Mutations in a minibinder directed at an FCP1 homology domain

The target was an FCP1 homology domain-containing protein from Candidatus Campbellbacteria: MNTKLLLSIREQIEKSKVKRNKYVIAFDLDETLWDFVPMDSDEEPKPIWDNIAVVNELFKDDSLAIVLYTSRRVEDFFETTSLLEKYGVKYHSLQFGKMKFDVLVDDKSVNPTA

The starting design was a minibinder of 69 residues: SPEAFMRIEAPESKDPRAQRLYNEFLALRARLPPGDPEFQRQEMEIFVRFVKVWEEEGLRSIRGLPPPQ

Folding the sequences together gives this model.
């Protein structure tokens, strides 16, 4: 399990200026839960098990909502949900339409890479 | 395939938009054979709109908000 990622997320929640009964944690898919492979490739993305374990650990916490937030197209819904099922990813909501960007500057972001 | 995505069915949703989209799919299926490229194109367009309603329901549920009626 990527323990540094888990602790960073927990610390961000504890430092929140707004106290809530339910906090929303948004995870990306490509390069976060599995490696990037072009959609027209025959290769299946390789899972990043250490990060999937973090998602599934956080999912056990009833004070958290796990939202998966992806720049994948809605047209790729079945391919995406089949991978999530195959890799046993636990989540409450899957949201498409994440804007593609090269760099994100944001006060709520956490880097999932070790 | 897009046909497999129709297991996200309107009867499981309380949102009237999901029911309308399911009815649009039934009407499409009555007009065109499944192997027709025009059927596949229109089915995908209906499915994209269906997924958007499903996403909105998910966010409202997380926030404890009722679906729009």
């Amino acid at each position: 399990m990527n323990t540094k990622l888990l602790l960073s997320i927990r610390e961000q929640i504890e430092k929140s200026k707004v106290k809530r009964n339910k906090y929303v944690i948004a995870f990306d898919l490509d390069e976060t839960l599995w490696d990037f492979v072009p959609m027209d490739s025959d290769e299946e993305p390789k899972p990043i098990w250490d990060n999937i374990a973090v998602v599934n650990e956080l999912f056990k916490d009833d004070s958290l909502a796990i939202v998966l937030y992806t720049s994948r197209r809605v047209e790729d819904f079945f391919e995406t949900t089949s991978l999530l099922e195959k890799y046993g990813v636990k989540y409450h909501s899957l949201q498409f339409g994440k804007m593609k960007f090269d760099v994100l500057v944001d006060d709520k972001s956490v880097n999932p890479t070790a | 395939s897009p046909e497999a995505f129709m297991r996200i069915e309107a009867p499981e949703s309380k949102d009237p938009r999901a029911q309308r989209l399911y009815n649009e799919f039934l009407a499409l299926r009555a007009r065109l054979p499944p192997g027709d490229p025009e059927f596949q194109r229109q089915e995908m367009e209906i499915f994209v709109r269906f997924v958007k309603v499903w996403e909105e329901e998910g966010l409202r549920s997380i926030r404890g908000l009722p679906p729009p009626q």

The site combined a helical patch bearing the target's Phe77 and Phe78, the nearby loop residues Val74 and Glu75, and a largely extended stretch from His92 to Phe96. The binder's first helix lay against Phe77 and Phe78, while its third ran from Glu75 to Ala65 and His92. All structures and effects on binding were computed rather than measured, each outcome reflecting a prediction model's assessment of the interface.

The first round put arginine in place of the binder's Glu55, which packed against the target's Gln95 and Phe96 and hydrogen-bonded to both. The variant was predicted to bind worse and was set aside. It could not be placed confidently, perhaps because arginine cannot accept a hydrogen bond from the Phe96 backbone as glutamate can.

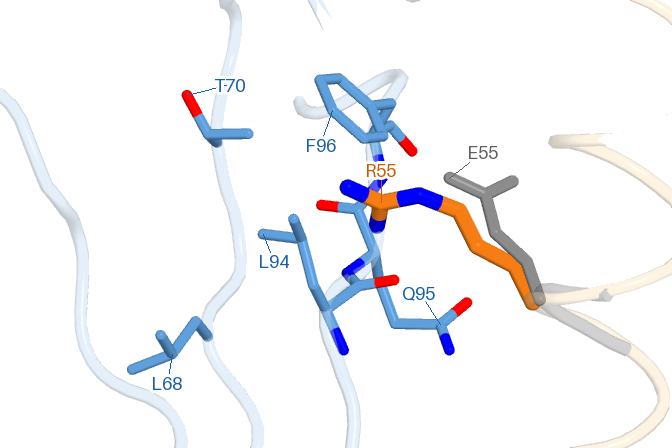
Arginine (orange) in place of Glu55 (gray), overlaid on the earlier pose, with target residues including Gln95 and Phe96 in blue. In every panel, a dashed line is a polar contact in that particular model; the text goes by what most predictions agree on, which may be fewer bonds.

The second round tried serine in place of the binder's Val51, which sat against the target's Val74, Phe77 and Phe96. This mutation was predicted to impair binding and was dropped. No reliable pose emerged, and a small polar side chain probably suited these hydrophobic neighbours poorly.

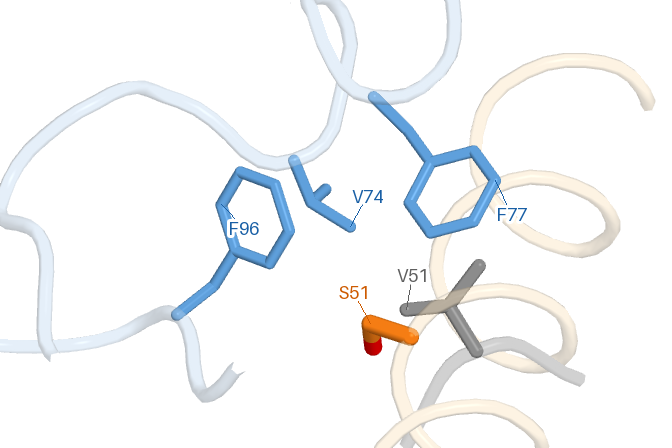
Serine in place of Val51, with the target's Val74, Phe77 and Phe96.

Next came glutamine in place of Gly58, a third-helix residue that only grazed the target's Ser93. The variant was predicted to bind better and became the current lead. Gln58 packed against Ser93 and hydrogen-bonded to it and to the backbone of the target's Leu94, which likely fastened the helix to the strand.

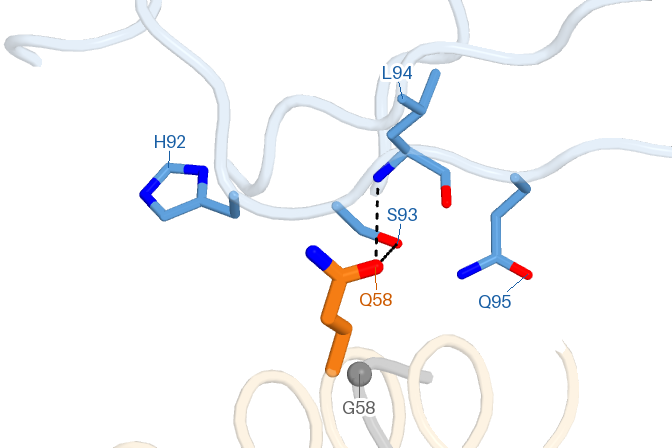
Glutamine in place of Gly58, with the target's His92 to Gln95.

Histidine was then put in place of the binder's Leu59, which rested on the target's Gln95. This was predicted to impair binding severely, and leucine stayed. The pose became uncertain, possibly because a rigid, polar ring could not reproduce leucine's fit.

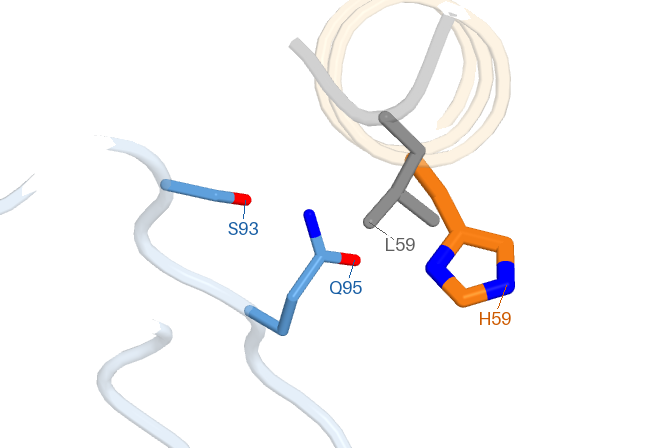
Histidine in place of Leu59, with the target's Ser93 and Gln95.

The fifth round put valine in place of Ala4, which touched the target's Phe78 from the first helix. Predicted binding was essentially unchanged, so alanine was retained. Valine met the same ring, and its extra carbons apparently added little.

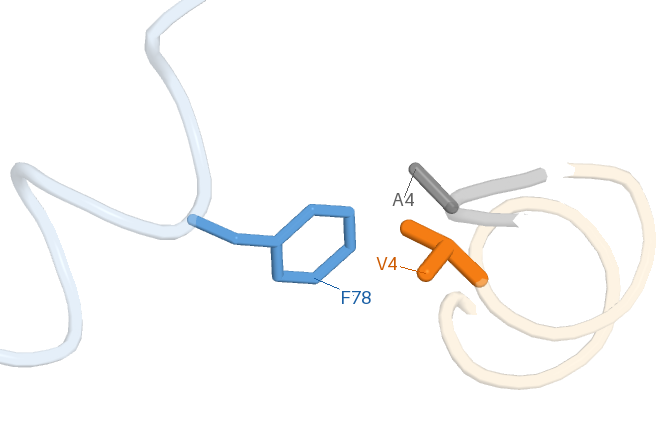
Valine in place of Ala4 beside the target's Phe78, with the old binder overlaid on the new pose.

The sixth round tested lysine in place of the binder's Glu55, still hydrogen-bonded to the target's Gln95 and the Phe96 backbone. The variant was predicted to bind far worse and was discarded. Like the arginine variant, it lacked a dependable pose, suggesting that a positively charged donor could not stand in for the carboxylate.

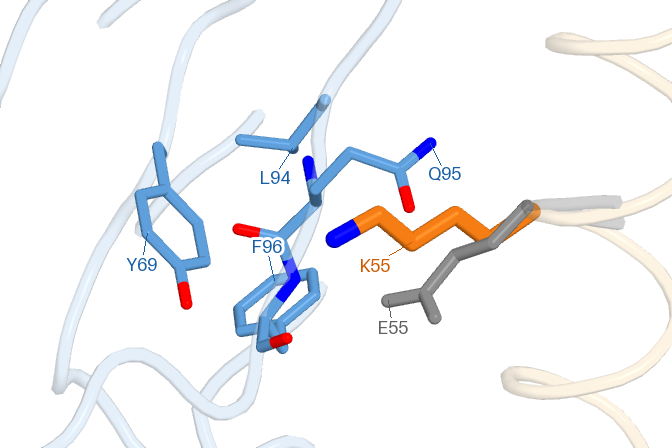
Lysine in place of Glu55, overlaid on the earlier pose, with the target's Tyr69 and Leu94 to Phe96.

The seventh round put tryptophan in place of Phe5, a first-helix residue with no consistent target contact. The mutation was predicted to improve binding greatly and joined Gln58 in the current lead. Trp5 had no consistent contact in this model either, and the binder's Ile8 lost its packing against the target's Phe78, so the contacts did not explain the gain.

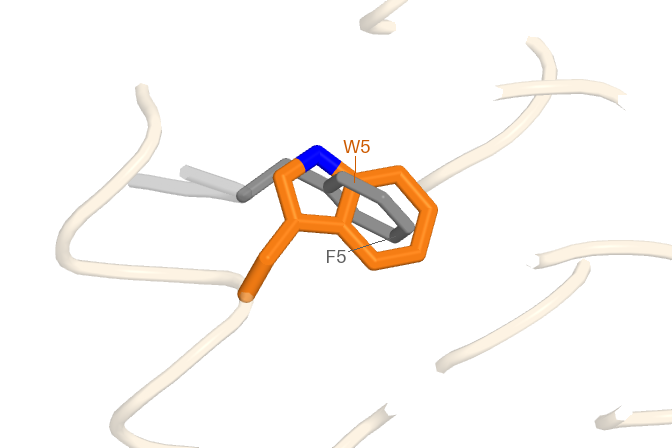
Tryptophan in place of Phe5, with the old binder overlaid on the new pose.

Methionine was next tried in place of the binder's Trp54, which spanned the target's Phe77 and Leu94. The variant was predicted to bind much worse and was not kept. Met54 made no lasting contact, Gln58 lost its bond to the Leu94 backbone, and the binder's Ile62 left the target's His92. The broad indole probably seated this part of the helix in a way that a slender chain could not.

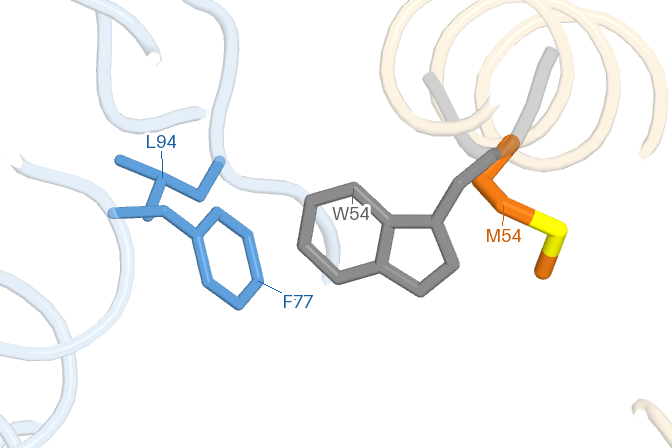
Methionine in place of Trp54, with the target's Phe77 and Leu94.

The ninth round put glutamate in place of the binder's Gln58, the partner of the target's Ser93 and Leu94. This was predicted to impair binding sharply, and glutamine remained. No pose could be assigned with confidence. Glutamate has nearly the same shape, so the likely cause was its charge or the loss of the amide's hydrogen-bond donor.

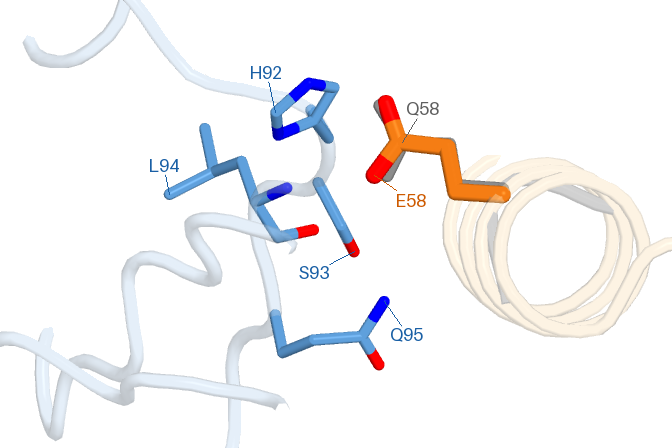
Glutamate in place of Gln58, overlaid on the earlier pose, with the target's His92 to Gln95.

The tenth round introduced glutamate in place of the binder's Lys52, which only brushed the target's Val74 and Phe96. The variant was predicted to bind far worse and was dropped. Its placement was uncertain, which such marginal contacts did not explain, although a new negative charge one turn from the binder's Glu55 may have been unfavourable.

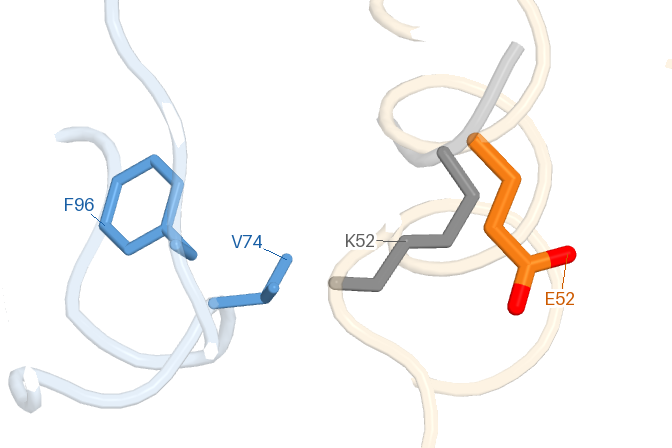
Glutamate in place of Lys52, overlaid on the earlier pose, with the target's Val74 and Phe96.

Histidine was then tested in place of Glu9, a first-helix residue without a regular partner on the target. Predicted binding stayed about the same, and the current lead stood. His9 also found no partner, consistent with a position outside the interface.

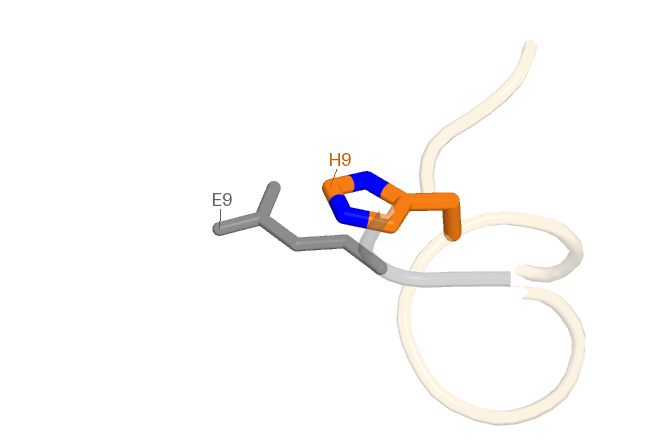
Histidine in place of the binder's Glu9.

The twelfth round put lysine in place of the binder's Leu59, which lay against the target's Gln95. The variant was predicted to bind much worse and was set aside. As with histidine, no trustworthy pose resulted, suggesting a need for nonpolar packing even against a polar target residue.

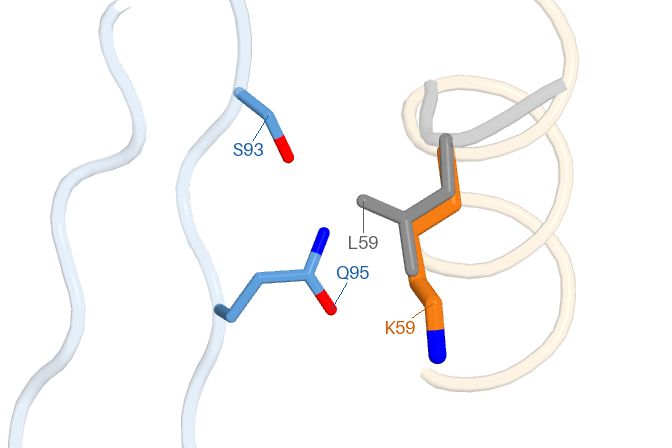
Lysine in place of Leu59, with the target's Ser93 and Gln95.

Next came tryptophan in place of the binder's Ala4, in contact with the target's Phe78. The mutation was predicted to impair binding and was not carried forward. Trp4 still touched Phe78, so the contacts gave no clear cause; since valine was tolerated, the position may have had room for only modest bulk.

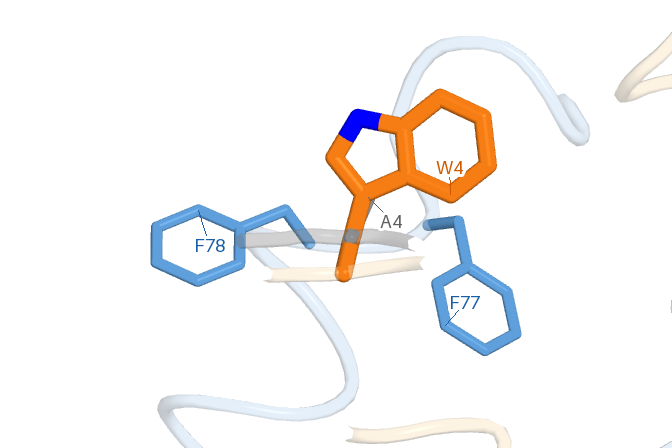
Tryptophan in place of Ala4, with the target's Phe77 and Phe78.

The fourteenth round tried alanine in place of the binder's Val51, which in the current lead touched the target's Val74 and Phe96. The variant was predicted to bind far worse, and valine stayed. It had no well-defined pose. Because alanine is nonpolar, the loss it shared with serine pointed to missing side-chain volume rather than polarity alone.

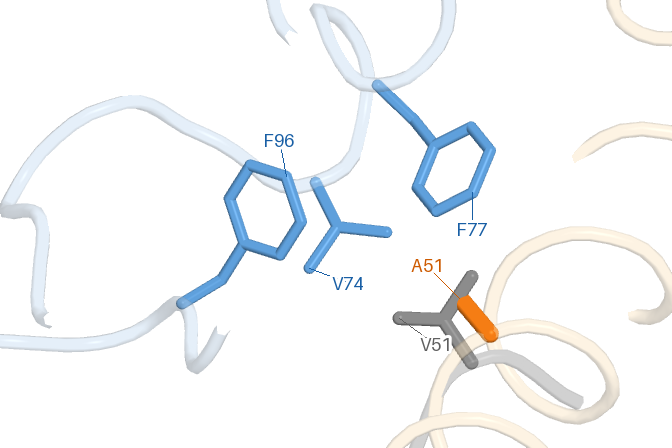
Alanine in place of Val51, with the target's Val74, Phe77 and Phe96.

Phenylalanine was then put in place of the binder's Gln58, which hydrogen-bonded to the target's Ser93 and Leu94. This was predicted to impair binding severely and was rejected. The ring packed against the target's Val67, His92 and Ser93 in a shifted pose, where the binder's Trp54 lost Leu94 and its Ile62 exchanged His92 for the target's Val24. Together with the glutamate result, this suggested that the neutral amide's hydrogen bonds mattered more than added packing.

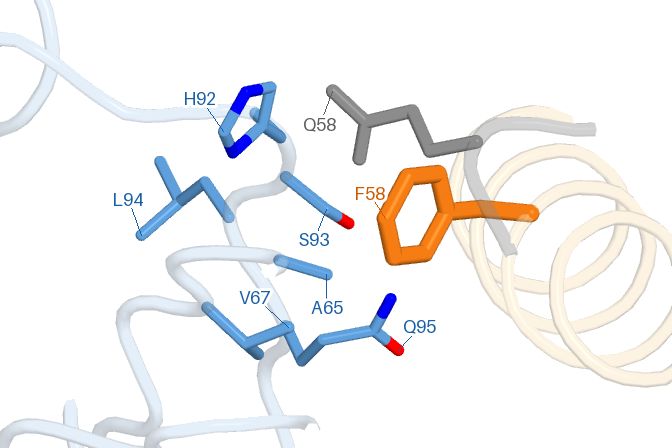
Phenylalanine in place of Gln58, with target residues including Val67, His92, Ser93 and Leu94.

The sixteenth round put tyrosine in place of Arg63, a third-helix residue with no persistent target contact. The variant was predicted to bind better and became the current lead. Tyr63 packed against the target's Arg20 and Val24, although the binder's Ile62 lost the target's His92. The ring probably extended the interface, and removing a positive charge near Arg20 may also have helped.

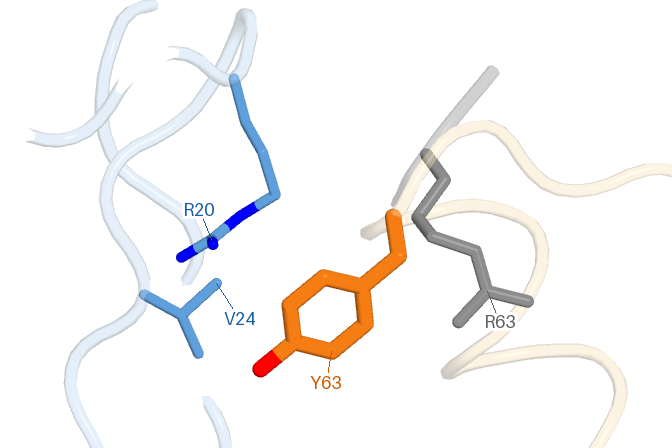
Tyrosine in place of Arg63, with the target's Arg20 and Val24.

The best design overall carried Trp5, Gln58 and Tyr63, and was predicted to bind far better than the starting design: SPEAWMRIEAPESKDPRAQRLYNEFLALRARLPPGDPEFQRQEMEIFVRFVKVWEEEQLRSIYGLPPPQ

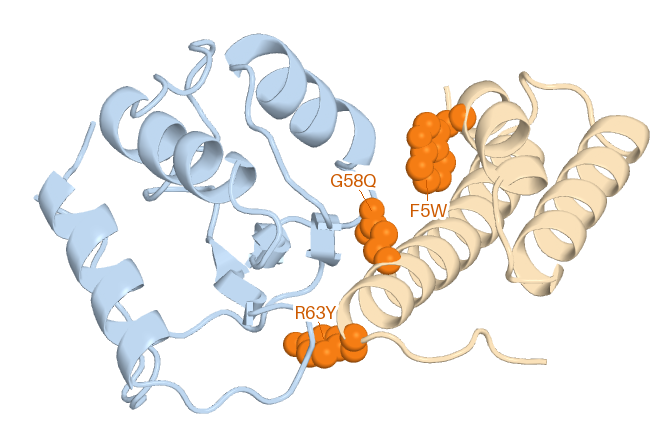
The final complex, with the target pale blue, the binder pale orange and the side chains that differ from the start as orange spheres.

In this confidently modelled complex, the third helix carried most of the interface. The predictions favoured hydrophobic bulk at the binder's Val51 and Trp54, against the target's Val74, Phe77 and Leu94. Along the target's strand from Ser93 to Phe96, they favoured a hydrogen-bond acceptor at Glu55, a neutral amide at Gln58 and an aliphatic side chain at Leu59. Aromatic rings were preferred at Tyr63 and at Trp5, which in the final model did touch the target's Phe77 and Phe78. The binder's Pro2, Met44, Phe47, Val48 and Ile62 also made contact but were never varied.

The predictions argued against shrinking the binder's Val51 or Trp54, placing basic residues at positions 55 or 59, reversing the charge of Lys52, trading the Gln58 amide for an acid or a ring, and putting a very large side chain at position 4.